Client: What surface does this 76-residue minibinder cover on its target, a DUF7344 domain-containing protein from Natronomonas salina?

Target: MARVDYLDEILHALADQQRRYALYYLQEADDEVDVESLVRQVDAWTTGKPVADLTDDELQPLLVEFRHNHLEALREAGCIEYDERSGVVRYRDPPRILEAVLNVLAPIEHPERN

Starting binder: SAAAERIRRYLDFLTLLSSIVKKAQRENVKITEDDVEEVMKLVIVVYPEGVKEGDSIDTALEKAKRQLREELAALQ

The predicted pose of the binder on its target:
């Protein structure tokens, strides 16, 4: 029962494309990332539009969704730390199972693999 | 129902994973043995009664997807 609940959190985190894209972006960062930059890049990958096309007005509802949904799911799965006061996200060493799934998925689905 | 939604979510994810593994194999994209072993642990937990440690990842994913389809049908 407890082991199933743990895997459910991992599967929940991975089941959303934007959460997977967020993890890919964070894996490639050398340091902590501000949540706004994260959301802009994830949206650009999701929509296929250049990052520059996203206006500040379009960003706000996406930022709210990330702060209140996606970041919590990633934190509960053990993938990130999020500092709400500074607005920065830091990648943590994820559970090995989660890391392995990303390693399998990314070579095929990562939007920048061209 | 909540149970059916959870099973559908798992089935959708395993279907994605299965298609990506097959595409990686056809395109000769290497997947490390360590990563396969970890992914198999997740697949086994989804369907512990039928997925064996000797199964290939393809076989394990097909068994787990079939089991989830049957469970979903039984709830509807």
């Amino acid at each position: 029962m407890a082991r199933v609940d743990y895997l459910d959190e991992i599967l929940h985190a991975l089941a959303d494309q934007q959460r997977r894209y967020a993890l890919y972006y964070l894996q490639e960062a050398d340091d902590e990332v501000d949540v706004e930059s994260l959301v802009r890049q994830v949206d650009a990958w999701t929509t296929g539009k250049p990052v520059a096309d996203l206006t500040d007005d379009e960003l706000q509802p996406l930022l709210v969704e990330f702060r209140h949904n996606h970041l919590e799911a990633l934190r509960e799965a053990g993938c990130i730390e999020y500092d709400e006061r500074s607005g920065v996200v830091r990648y943590r060493d994820p559970p090995r199972i989660l890391e392995a799934v990303l390693n399998v998925l990314a070579p095929i689905e990562h939007p920048e693999r061209n | 129902s909540a149970a059916a939604e959870r099973i559908r979510r798992y089935l959708d994810f395993l279907t994605l994973l299965s298609s990506i593994v097959k595409k990686a194999q056809r395109e000769n994209v290497k997947i490390t043995e360590d990563d396969v072993e970890e992914v198999m642990k997740l697949v086994i937990v989804v369907y512990p009664e039928g997925v064996k440690e000797g199964d290939s990842i393809d076989t394990a994913l097909e068994k787990a997807k079939r089991q989830l389809r049957e469970e979903l049908a039984a709830l509807q």

Consultant: It covers a helical, largely hydrophobic patch including target Leu7, Leu11, Val101, Val104, Leu105 and Ile108, along with the charged Asp8 and Arg96. Two binder helices and a loop lie against it. All structures and outcomes here are computed, and none is measured. Each trial is compared with the parent sequence, the best design so far.

Client: Binder Ala24 touches target Ile108, while binder Asp35 salt-bridges target Arg96 and hydrogen-bonds to Asn103. Does Ala24 to Gln with Asp35 to Phe strengthen binding?

Consultant: No, predicted binding gets far weaker, and no reliable complex emerges. Phenylalanine cannot make aspartate's polar bonds, and glutamine may crowd position 24, so either could be responsible.

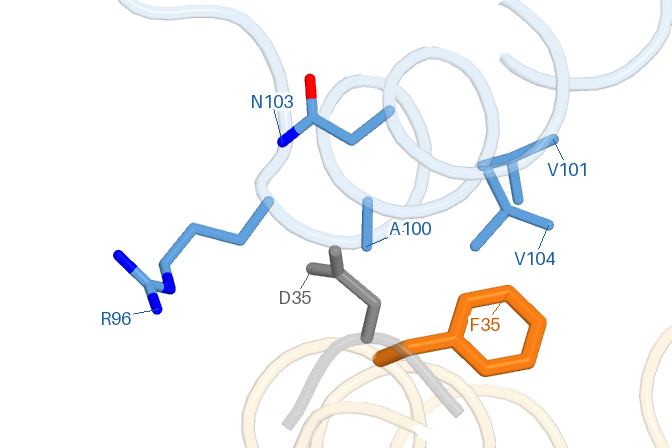
Asp35 to Phe is shown with the old side chain gray, the new one orange, and target residues including Arg96, Ala100 and Asn103 blue. These views use one predicted model apiece and draw its polar contacts as dashes; the text goes by what most predictions agree on, which may be fewer bonds.

Client: In the binder's first helix, Tyr10 hydrogen-bonds to target Asp8 and rests on Leu11, while binder Leu16 grazes target Arg20. How would you classify Tyr10 to Phe with Leu16 to Ala: enhancing, neutral or detrimental?

Consultant: Strongly detrimental in the prediction, with the binder's placement uncertain. Losing the hydroxyl that bonds to target Asp8 may matter, as may losing leucine's bulk.

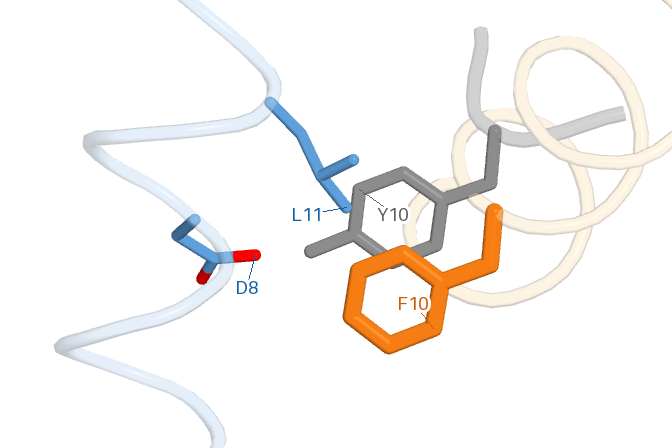
Tyr10 to Phe appears beside target Asp8 and Leu11.

Client: Binder Arg9 salt-bridges target Asp8, and binder Ile20 meets target Leu105, Ile108 and Glu109. Is Arg9 to Lys with Ile20 to Met an upgrade?

Consultant: Yes, a predicted upgrade, and both mutations enter the parent sequence. Lys9 only brushes target His12, while Met20 lies against target Leu105 and Ile108. Binder Arg6 now touches target Asp8, Tyr10 bonds to the backbone of target Val4, and Leu42 shifts from target Leu11 to Leu7. Flexible methionine may fit the hydrophobic patch better, but neither mutation can be credited alone.

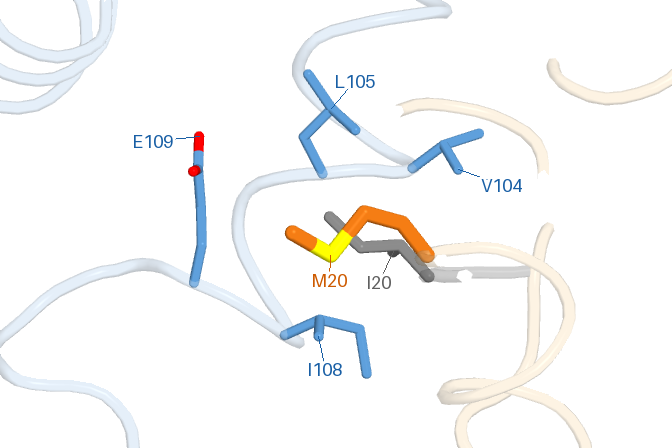
Ile20 to Met appears with target Val104, Leu105, Ile108 and Glu109.

Client: Binder Tyr10 bonds to target Val4 and Asp8, and binder Val39, in the second helix, contacts target Ala100 and Val101. Is Tyr10 to His with Val39 to Ala an upgrade or a downgrade?

Consultant: A large predicted downgrade. His10 keeps target Asp8 and Leu11 but loses the Val4 bond, and Ala39 retains only target Val101. The smaller side chains probably fill the interface less well.

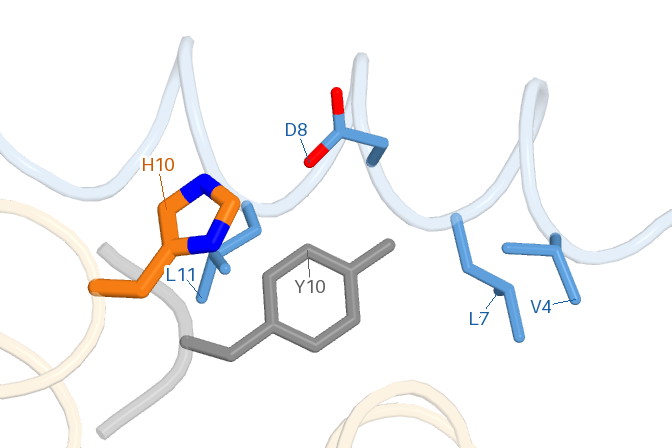
Tyr10 to His appears with target Val4, Leu7, Asp8 and Leu11.

Client: Binder Ala24 sits against target Ile108, and binder Asp35 against target Arg96, Ala100 and Asn103. Which binds more strongly, the parent sequence or Ala24 to Leu with Asp35 to Met?

Consultant: The parent sequence, by a wide predicted margin. The variant docks differently, with Leu24 on target Leu7 and Met35 on target Asp8 and Leu11. Losing polar bonds while adding hydrophobic bulk may undermine the original orientation.

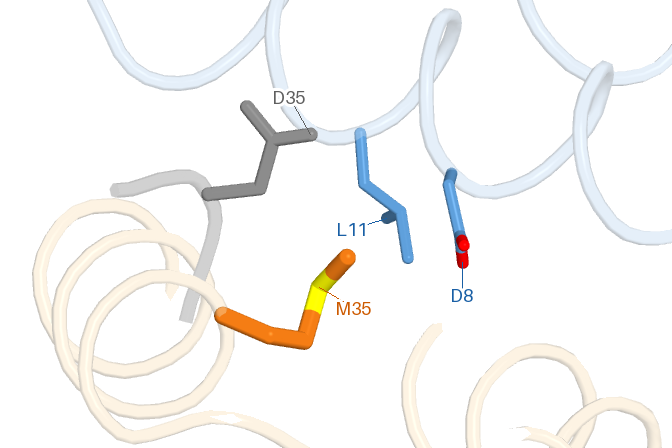
Asp35 to Met appears near target Asp8 and Leu11, with the old binder laid onto the new pose.

Client: Binder Phe13 nestles among target Leu11, Leu14 and Val101, and binder Met20 covers target Leu105 and Ile108. Following Phe13 to Tyr and Met20 to Asn, how does the binder compare with the parent sequence?

Consultant: It is predicted to bind far worse. Tyr13 keeps only target Leu11, Asn20 stays beside target Leu105 and Ile108, and binder Arg6 leaves target Asp8. Both mutations put polar groups against hydrophobic surface, where they probably shed water without gaining a bonding partner.

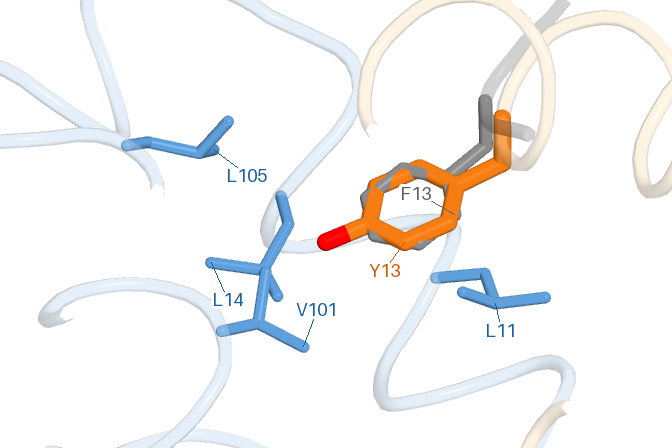
Phe13 to Tyr appears with target Leu11, Leu14, Val101 and Leu105.

Client: In the second helix, binder Asp35 pairs with target Arg96, while binder Lys41 has no consistent target partner. Does Asp35 to Glu with Lys41 to Leu strengthen binding?

Consultant: No, predicted binding gets much weaker, without a dependable binding mode. Glutamate keeps the charge, so its extra length may be the problem, though replacing Lys41 could also contribute.

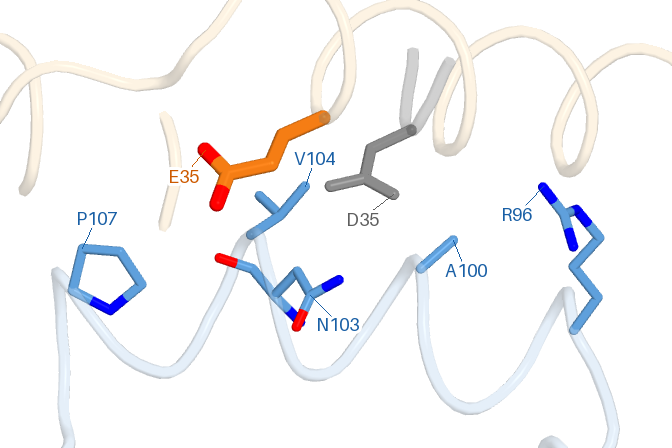
Asp35 to Glu appears with target Arg96, Ala100, Asn103, Val104 and Pro107.

Client: Binder Lys9 skims target His12, and binder Phe13 contacts target Leu11, Leu14 and Val101. Is Lys9 to Glu with Phe13 to His enhancing, neutral or detrimental?

Consultant: Highly detrimental to computed affinity, and the complex is too uncertain to read contacts from. Histidine is smaller and more polar than phenylalanine, which likely suits those hydrophobic neighbors poorly. Glu9 may also repel target Asp8.

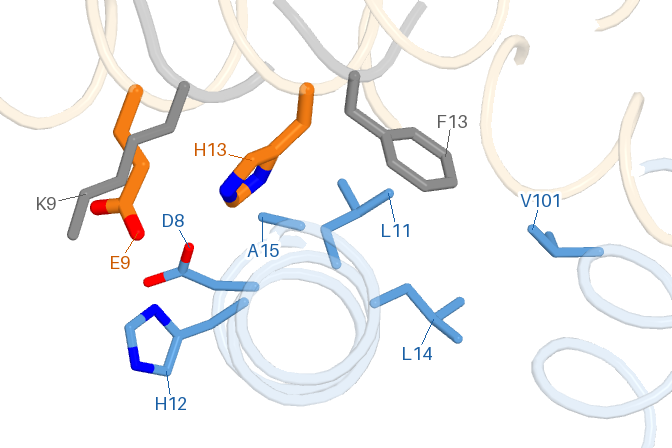
Phe13 to His and Lys9 to Glu appear with target residues including Asp8, Leu11, His12 and Val101.

Client: Binder Tyr10 reaches target Val4, Asp8 and Leu11, and binder Glu38 leans on target Arg96 and Ala100. Is Tyr10 to Ser with Glu38 to Lys an upgrade?

Consultant: No, a steep predicted downgrade, with no trustworthy placement. Serine may be too short to reach target Asp8, and lysine would bring a positive charge beside target Arg96.

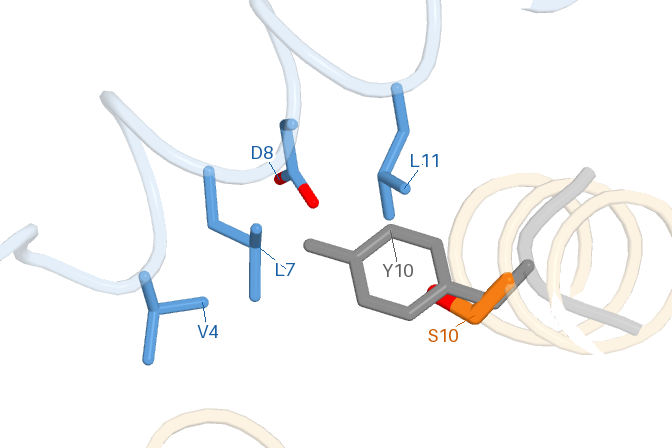
Tyr10 to Ser appears with target Val4, Leu7, Asp8 and Leu11.

Client: Binder Leu16 lightly touches target Arg20 and Leu105, and Ile31, in the binder's loop, rests on target Val104. Is Leu16 to Ile with Ile31 to Val an upgrade or a downgrade?

Consultant: A large downgrade in the model. Ile16 only grazes target Arg20, and Val31 scarcely reaches target Val104. Binder Phe13 and Leu17 gain target Leu105, but Arg6, Tyr10 and Leu42 lose their respective contacts with target Asp8, Val4 and Leu7. Even these conservative changes may shift how the binder sits.

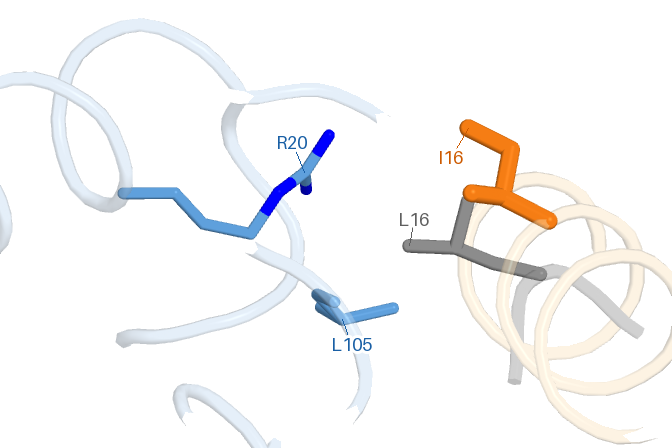
Leu16 to Ile appears beside target Arg20 and Leu105.

Client: Binder Leu16 lies at the edge of target Arg20 and Leu105, and binder Ala24 meets target Ile108. How does Leu16 to Ala with Ala24 to Met rank against the parent sequence?

Consultant: The parent sequence is predicted to bind far more strongly, and the variant finds no convincing position. Leucine may help support the binder's shape, and methionine may need more room than position 24 offers.

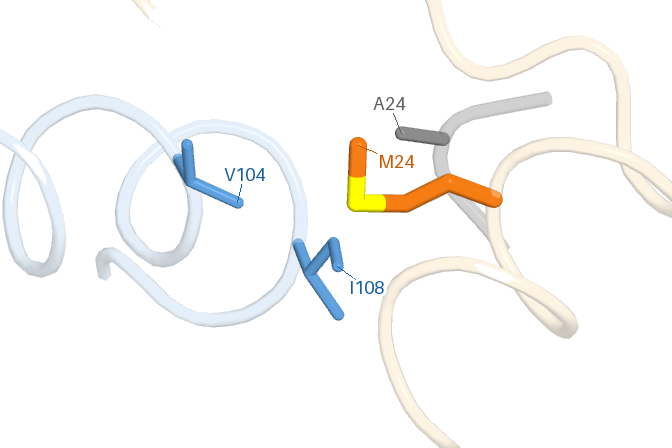
Ala24 to Met appears beside target Val104 and Ile108.

Client: Binder Leu17 presses on target Val104, while Lys30 in the binder's loop makes no lasting target contact. After Leu17 to Ala and Lys30 to Ser, how does binding compare?

Consultant: It is expected to be far worse, with the docking left unresolved. Shortening Leu17 plausibly leaves a gap over target Val104, although an effect of serine on the loop cannot be excluded.

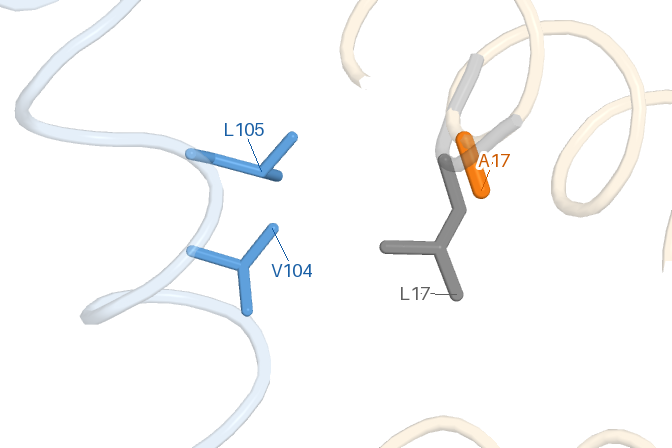
Leu17 to Ala appears beside target Val104 and Leu105.

Client: Binder Ala24 contacts target Ile108, and binder Asp35 bonds to target Arg96 and Asn103. Does Ala24 to Thr with Asp35 to Leu strengthen binding?

Consultant: No, modelled binding gets far weaker, and no clear arrangement emerges. Leucine resembles aspartate in shape but cannot make its salt bridge or hydrogen bond. Threonine, branched near the backbone, may also suit the helix less well than alanine.

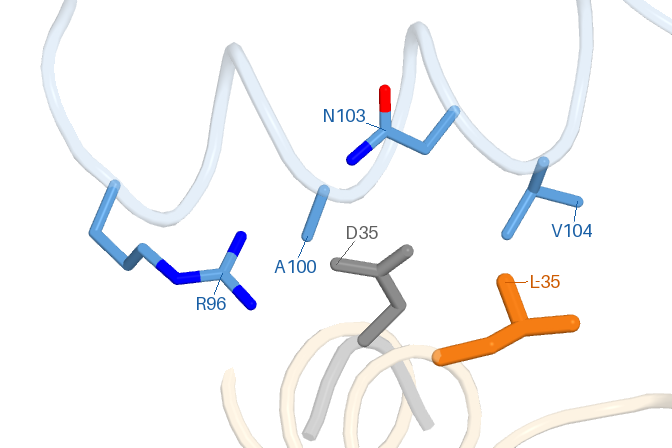
Asp35 to Leu appears with target Arg96, Ala100, Asn103 and Val104, with the variant laid onto the earlier design's pose.

Client: Binder Leu16 brushes target Arg20 and Leu105, and binder Lys23, late in the first helix, lies along target Ile108. How would you classify Leu16 to Ala with Lys23 to Ile?

Consultant: Detrimental in the prediction. Ala16 has no regular target partner, while Ile23 keeps target Ile108. Contacts elsewhere shift just as they do in the trial with Ile16, toward target Ala15 and Leu105 and away from Val4, Leu7 and Asp8. That shared pattern suggests Leu16 helps seat the binder, though it is never changed alone.

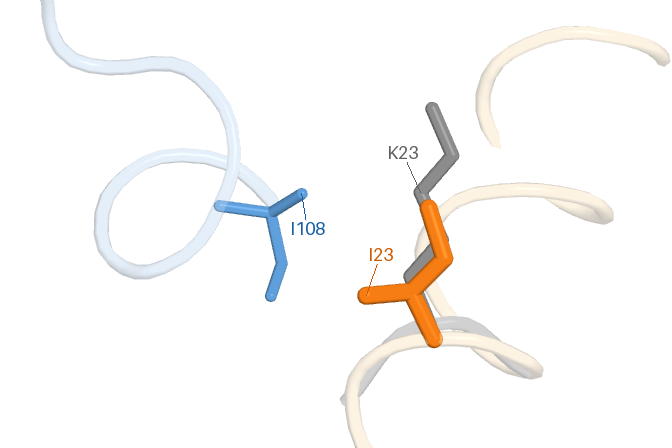
Lys23 to Ile appears beside target Ile108.

Client: Binder Tyr10 bonds to target Val4 and Asp8 and touches Leu11, while binder Lys23 contacts target Ile108. Is Tyr10 to Arg with Lys23 to Glu an upgrade?

Consultant: Yes, a predicted upgrade, and both mutations join the parent sequence. Arg10 gives up target Val4 and Leu11 but forms a salt bridge with Asp8, and Glu23 still lies on target Ile108. The charge pair may outweigh the lost contacts, though the charge reversal at position 23 could also help.

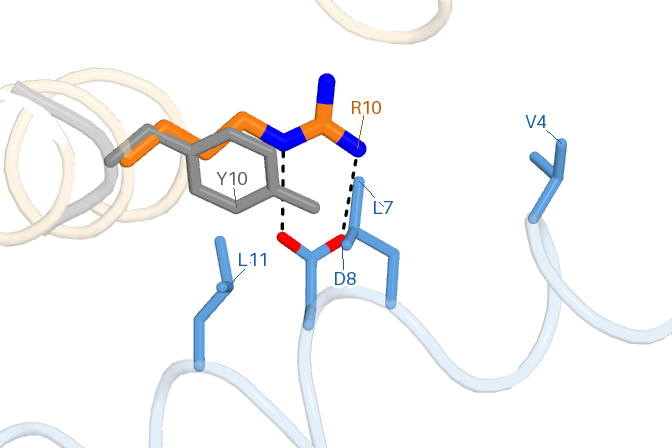
Tyr10 to Arg appears with target Val4, Leu7, Asp8 and Leu11.

Client: Binder Phe13 sits among target Leu11, Leu14 and Val101, and binder Leu42 touches target Leu7 and Ile97. Is Phe13 to Ile with Leu42 to Ile an upgrade or a downgrade?

Consultant: Neither; it is a predicted sideways move, so the parent sequence stays. Ile13 trades target Val101 for Ala15, and Ile42 trades target Leu7 for Leu11. Binder Leu17 picks up target Val101, and binder Leu16 settles on target Leu105. The hydrophobic contacts seem able to rearrange, so an aromatic ring at position 13 may be dispensable.

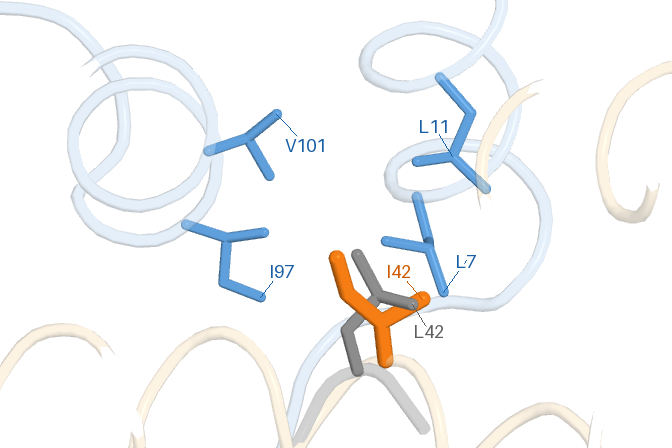
Leu42 to Ile appears with target Leu7, Leu11, Ile97 and Val101.

Client: Binder Arg10 salt-bridges target Asp8, and binder Glu27 just reaches target Ile108. Which binds more strongly, the parent sequence or Arg10 to His with Glu27 to Phe?

Consultant: The parent sequence, by a large computed margin. His10 hydrogen-bonds to target Asp8 and touches Leu11, while Phe27 finds no stable target contact. Binder Val39 and Val46 gain target Val101 and Leu7, respectively. Mostly uncharged histidine probably cannot replace the salt bridge, though Phe27 may share the blame.

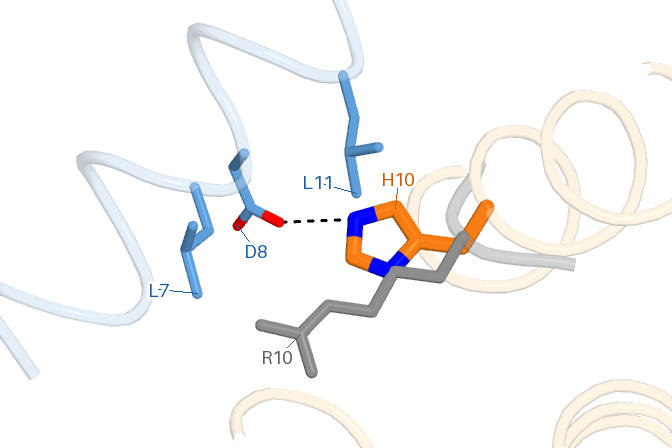
Arg10 to His appears with target Leu7, Asp8 and Leu11.

Client: Which design comes out best overall?

Consultant: The one carrying Arg9 to Lys, Tyr10 to Arg, Ile20 to Met and Lys23 to Glu. It is predicted to bind far better than the starting binder, and its interface is modelled with confidence.

Final binder: SAAAERIRKRLDFLTLLSSMVKEAQRENVKITEDDVEEVMKLVIVVYPEGVKEGDSIDTALEKAKRQLREELAALQ

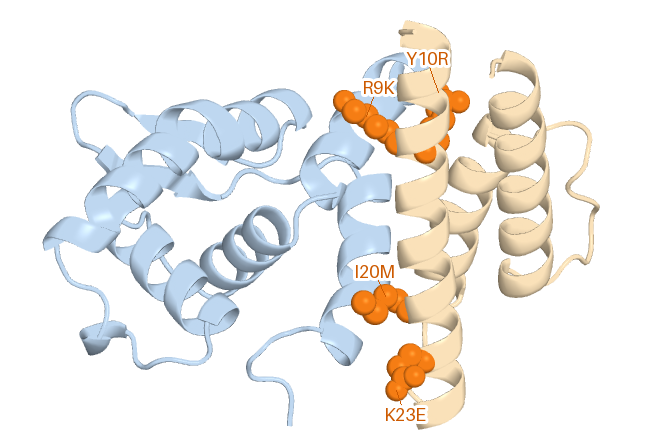
The whole final complex is shown with the target pale blue, the binder pale orange, and the side chains that differ from the start as orange spheres.

Client: What does this target want from a binder?

Consultant: The predictions favor a hydrophobic center flanked by charge pairs. In the center, binder Phe13 covers target Leu11, Leu14 and Val101, binder Leu17 and Ile31 hold target Val104, and binder Met20 lies on target Leu105 and Ile108. The binder's second helix adds Val39, Leu42 and Val45, and isoleucines at positions 13 and 42 are tolerated together. On the flanks, the predictions favor arginine at binder position 10 for target Asp8, aspartate at 35 for target Arg96 and Asn103, and glutamate at 38, which pairs with target Arg3. They also favor keeping binder Leu16 and a small Ala24, with glutamate accepted at 23.

Because every trial changes two residues, the lessons about single positions remain inferences. With that caution, the predictions argue against polar side chains at binder positions 13 and 20, smaller ones at 17, 31 and 39, larger ones at 24, histidine, serine or phenylalanine at 10, a positive charge at 38, and replacing Asp35, even with glutamate.